The surface this binder covered, on an IclR family transcriptional regulator from Lactobacillales, spanned a helix, neighbouring strands and loops, mixing greasy side chains with charged ones.

The target sequence: MQIEDEIYAISYKILKYQPSPLNEQQLIKVAKPYMQEFSQKTGETINLSILYRDEIYIIHSESGESYMLQSSLTPVTDLYCSSMGKIFLSEMAADELEKYYQKPLFKRTINTIIHYPDFCEEQQKIKQNHIAYDHEEYEYGLTCMATGLYQNGQLIAALGCSGPTTRLGFKSLAQLEENLKKTAETINQLLEV

The starting binder, a 63-residue minibinder and our initial parent: SKADYARDKNAKFVDLLIEKIRMIQNSDQAGSPDGIEKTGELRVKLAKYTRIVAQYDAAKAAQ

Every structure and outcome here was predicted by a model, and none was tested experimentally. Each mutant carried swaps in the binder and was compared with the parent, the best design up to then.

The predicted outcome of K9→H + E41→N + K45→F was a large loss of binding. In the first helix, K9 had formed salt bridges with the target's E55 and D78; in the second, K45 had hydrogen-bonded to the target's I59 backbone. Mostly uncharged histidine would replace those bridges poorly, though no reliable pose emerged to confirm this.

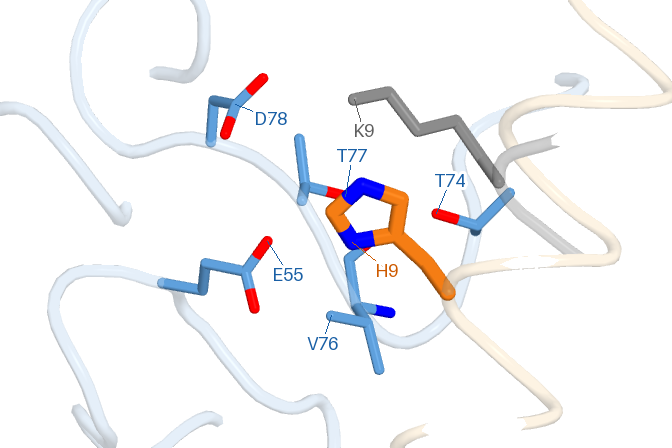
K9→H near target E55 and D78, with the old side chain gray, the new one orange and target residues blue. In every panel, a dashed line is a polar contact in that particular model; the discussion ignores those that don't recur across predictions.

F13→M was flagged for a steep drop in predicted affinity. The first-helix ring had rested against the target's Y57, P75 and V76. Flexible methionine perhaps supported that patch less well, but the mutant could not be placed confidently.

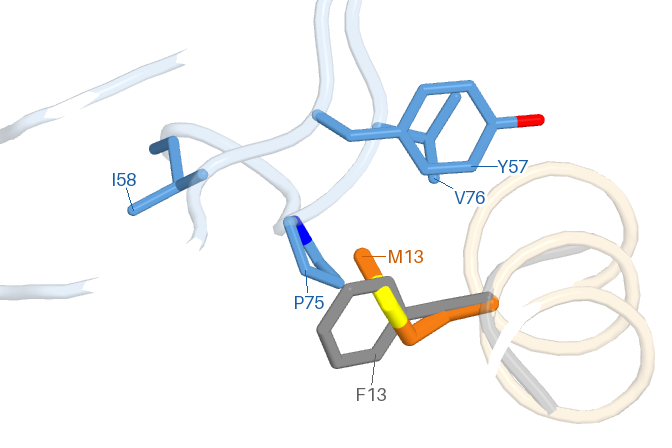
F13→M overlaid on the parent's pose, near target Y57, P75 and V76.

With K12→M, the modelled binder bound much less readily. Methionine kept lysine's reach without the charge that had paired with the target's E55, a plausible cause, although the pose was uncertain.

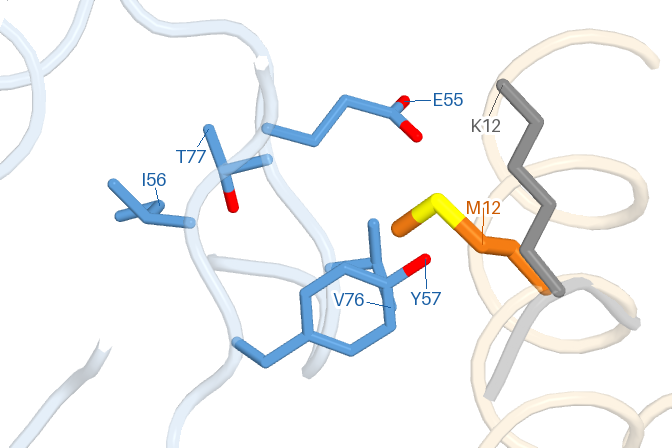
K12→M overlaid on the parent's pose, near target E55 and Y57.

The model's guess was that F13→M + L16→F + T39→I strengthened binding. M13 kept the old ring's partners, while F16 extended leucine's contacts with target Y52 and Y57 to I50 and I59. I39 made no lasting contact, and the binder's D34 lost its salt bridge to target K29. Fuller hydrophobic coverage may have helped, but no swap could take sole credit. This became the parent, despite carrying a swap that had fared badly alone.

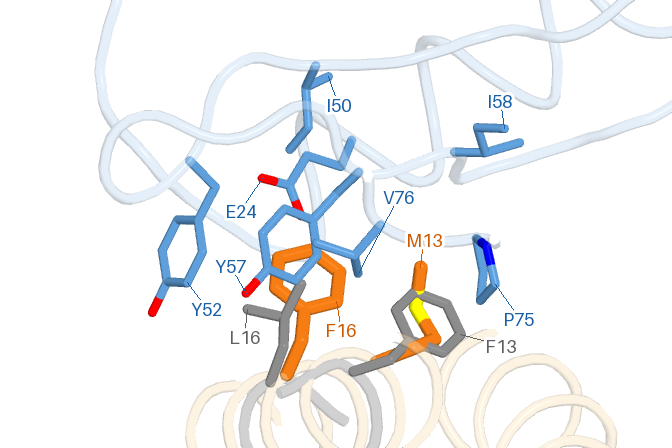
F13→M + L16→F, with target I50, Y52, Y57, P75 and V76.

Consider F16→Y + K20→F + K45→Y, which greatly worsened predicted binding. The pose shifted: Y16 left the hydrophobic patch and hydrogen-bonded to the target's R53 backbone, F20 traded a salt bridge with target E24 for target I10, S11 and I14, and Y45 also met I10. The new contacts apparently did not repay the lost ones.

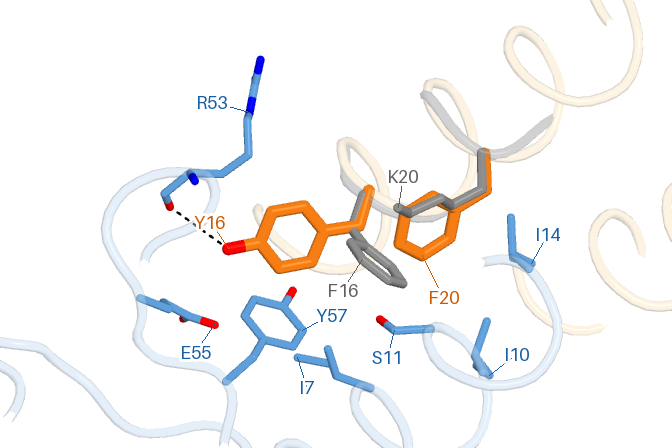
F16→Y + K20→F near target I10, I14 and R53, with the parent overlaid on the new pose.

For K9→F + K12→L + M23→N, the computed result was a major loss of binding, with no dependable pose. Both lysines facing the target's E55 were gone, as was the methionine against its P21, so charge pairing and packing may both have suffered.

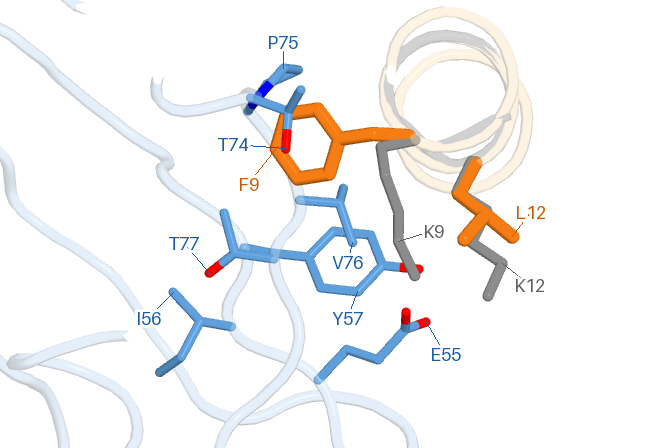
K9→F + K12→L overlaid on the parent's pose, near target E55 and V76.

Predicted affinity came out about level for F16→L + K20→R + K38→R. L16 gave up target I50 and I59, but R20 preserved the bridge to target E24, R38 hydrogen-bonded to the target's P21 backbone, and the binder's D34 regained target K29. Gains may have offset losses, and the parent stayed.

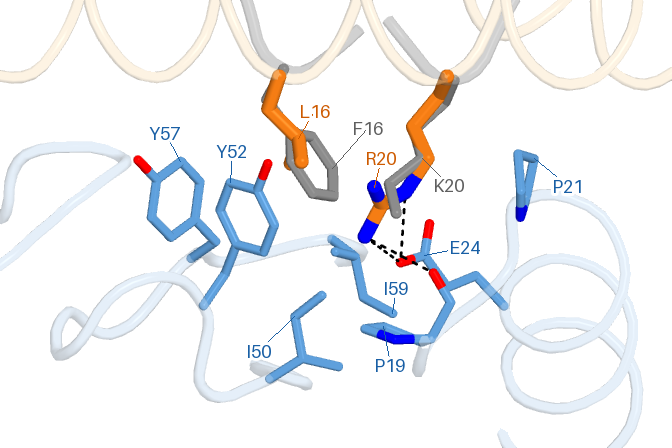
F16→L + K20→R, with target P21, E24, Y52 and Y57.

Carrying K12→F, the binder was expected to bind far less readily, and its placement was unresolved. A ring, like methionine earlier, could not supply the salt bridge to target E55, suggesting that charge mattered here.

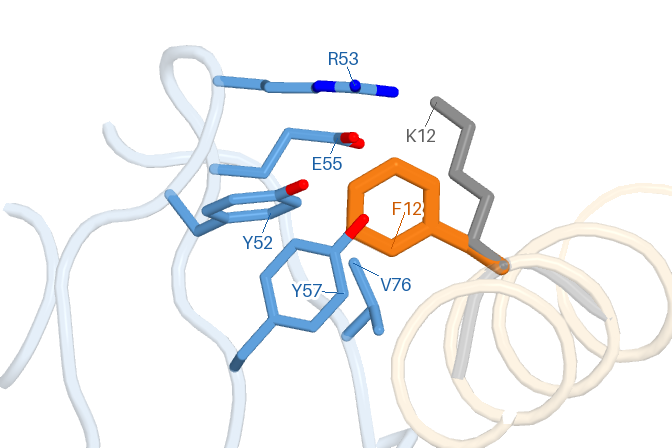
K12→F overlaid on the parent's pose, near target E55, Y57 and V76.

The prediction was that K9→V weakened binding severely. Short, neutral valine still touched target T74 but lost V76 and the bridges to E55 and D78. The binder's Y5 also lost its hold on target D78, R108 and Y138, so lysine probably anchored this whole end of the helix.

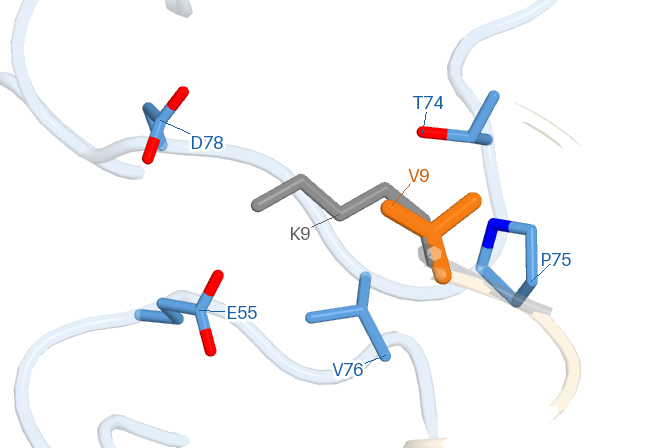
K9→V, with target E55, T74, V76 and D78.

Take Y5→F + A6→Q + E19→L, which made modelled binding much worse. Without its hydroxyl, F5 lost the hydrogen bond to target D78 and moved from R108 and Y138 to F106. Q6 leaned on target T74, and L19 touched target Y52 without glutamate's hydrogen bond. Those missing polar links were plausible causes.

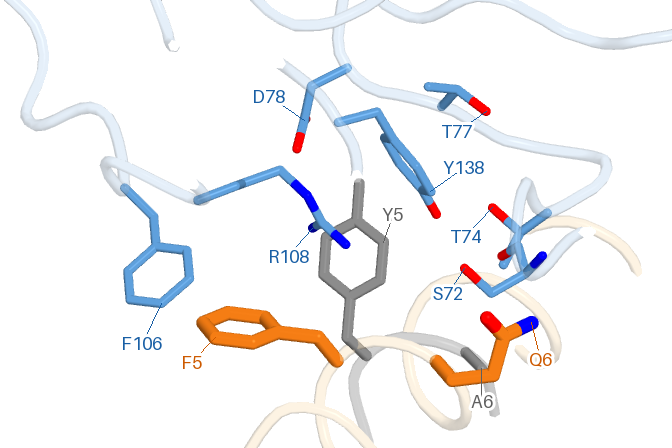
Y5→F + A6→Q, with target T74, D78, F106, R108 and Y138.

K2→M + K9→E + Y49→N brought a large predicted loss of binding. K2 had only grazed the target, whereas Y49 had lain against its P75. Glutamate at binder position 9 would likely repel target E55 and D78, though there was no trustworthy pose to inspect.

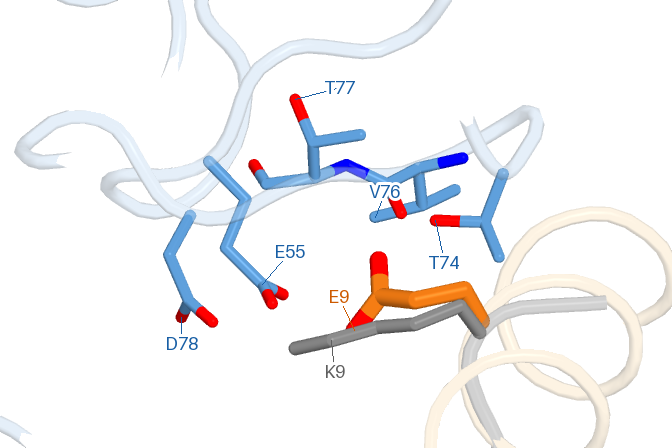
K9→E overlaid on the parent's pose, near target E55 and D78.

Computed affinity fell sharply for F16→I + I24→L + E41→K. In the parent, F16 covered the hydrophobic strands, I24 met target P21 and L22, and E41 hydrogen-bonded to target Q25. Altered shape or reversed charge could have mattered, but without a settled pose the cause remained unclear.

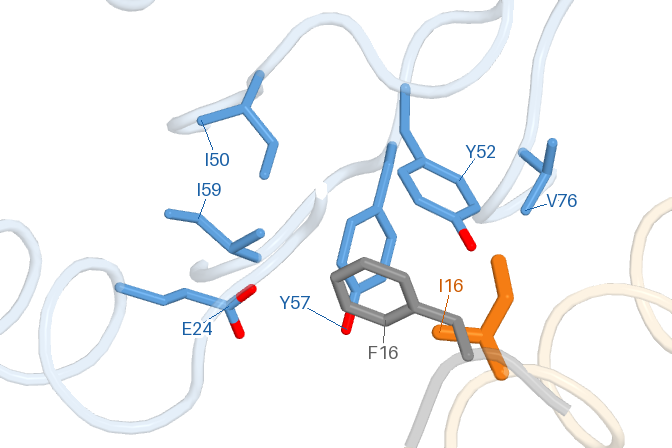
F16→I, with target I50, Y52, Y57 and I59.

Given K9→E + K20→A + L42→Q, the binder was predicted to bind much less readily. It took a different pose, with none of the new residues holding a steady contact. Salt bridges to target E55, D78 and E24 had vanished together, along with leucine's packing on target Q25.

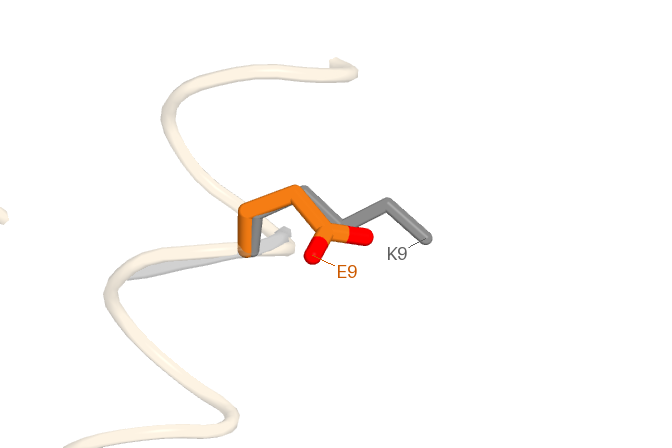
K9→E, with the parent overlaid on the new pose and no target residue near enough to draw.

The model suggested that M13→Y left binding essentially unchanged. Tyrosine kept target Y57, P75 and V76 and hydrogen-bonded to the I58 backbone, while the binder's K12 slipped off target V76. The extra bond may merely have repaid the cost of burying a hydroxyl. Methionine was retained.

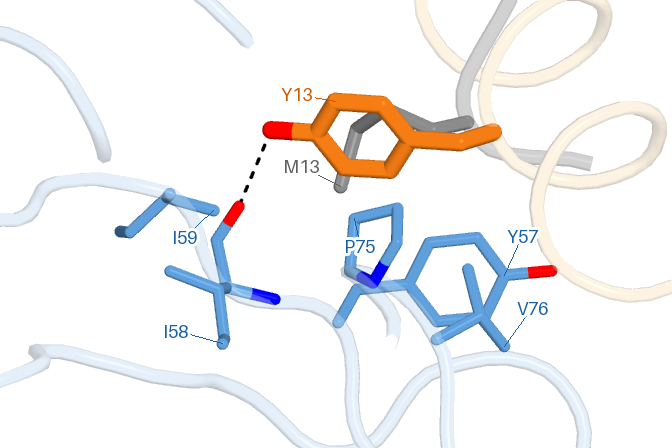
M13→Y, with target Y57, I58, P75 and V76.

Now consider N10→Q + K12→V + Q29→D, which left predicted binding far worse. Q10 still touched target P75, and D29, in the binder's loop, still touched target L22. V12 lay against target Y57 and V76 but lost the E55 bridge, consistent with the other replacements of this lysine.

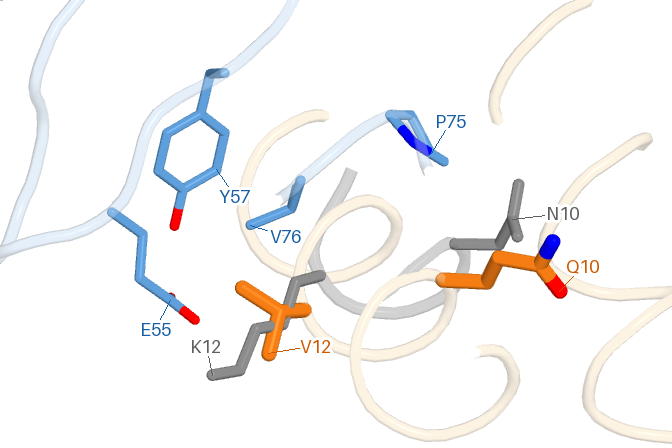
N10→Q + K12→V, with target E55, Y57, P75 and V76.

The predicted outcome of K38→Y was a gain in binding. This second-helix lysine had touched target L22 and Q25; tyrosine added P21 and I28, its broad ring apparently suiting that largely nonpolar helix face. The binder's D34 also recovered its bridge to target K29 and gained a backbone hydrogen bond to Q25. The swap was kept.

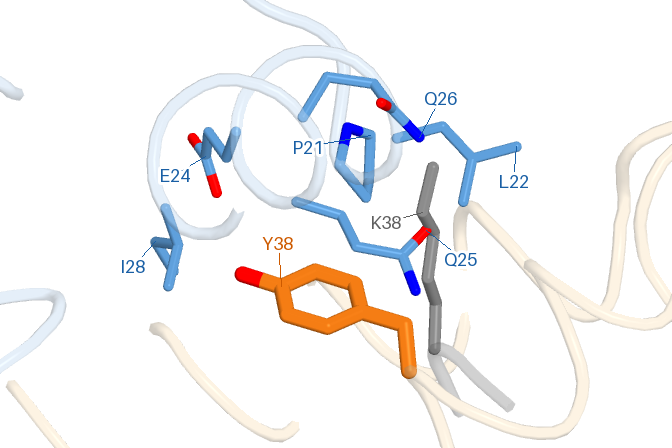
K38→Y, with target P21, L22, Q25 and I28.

That made F13→M + L16→F + T39→I + K38→Y the best design overall, with a confidently modelled interface and far better predicted binding than the start.

Its sequence: SKADYARDKNAKMVDFLIEKIRMIQNSDQAGSPDGIEYIGELRVKLAKYTRIVAQYDAAKAAQ

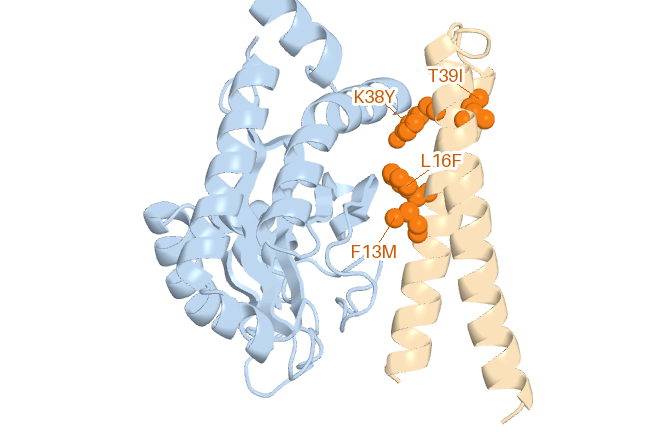
The final complex, with the target pale blue, the binder pale orange and side chains changed from the start as orange spheres.

So what did this target want? Most clearly, the predictions favored lysines at binder positions 9 and 12, facing the target's acidic E55 and, for position 9, D78. They favored a tyrosine at binder position 38 against the target's helix, and a hydrophobic core at 13 and 16 over the target's strands and P75–V76 loop. With F16 present, methionine and tyrosine served about equally at 13; leucine at 16 held level alongside two arginine swaps.

On weaker evidence, from combined swaps, the predictions favored keeping the binder's hydrogen-bonding Y5 and E19, and a positive side chain at 20 for target E24. They argued against neutral or acidic residues at binder positions 9 and 12, and against methionine at 13 in the otherwise unchanged starting design.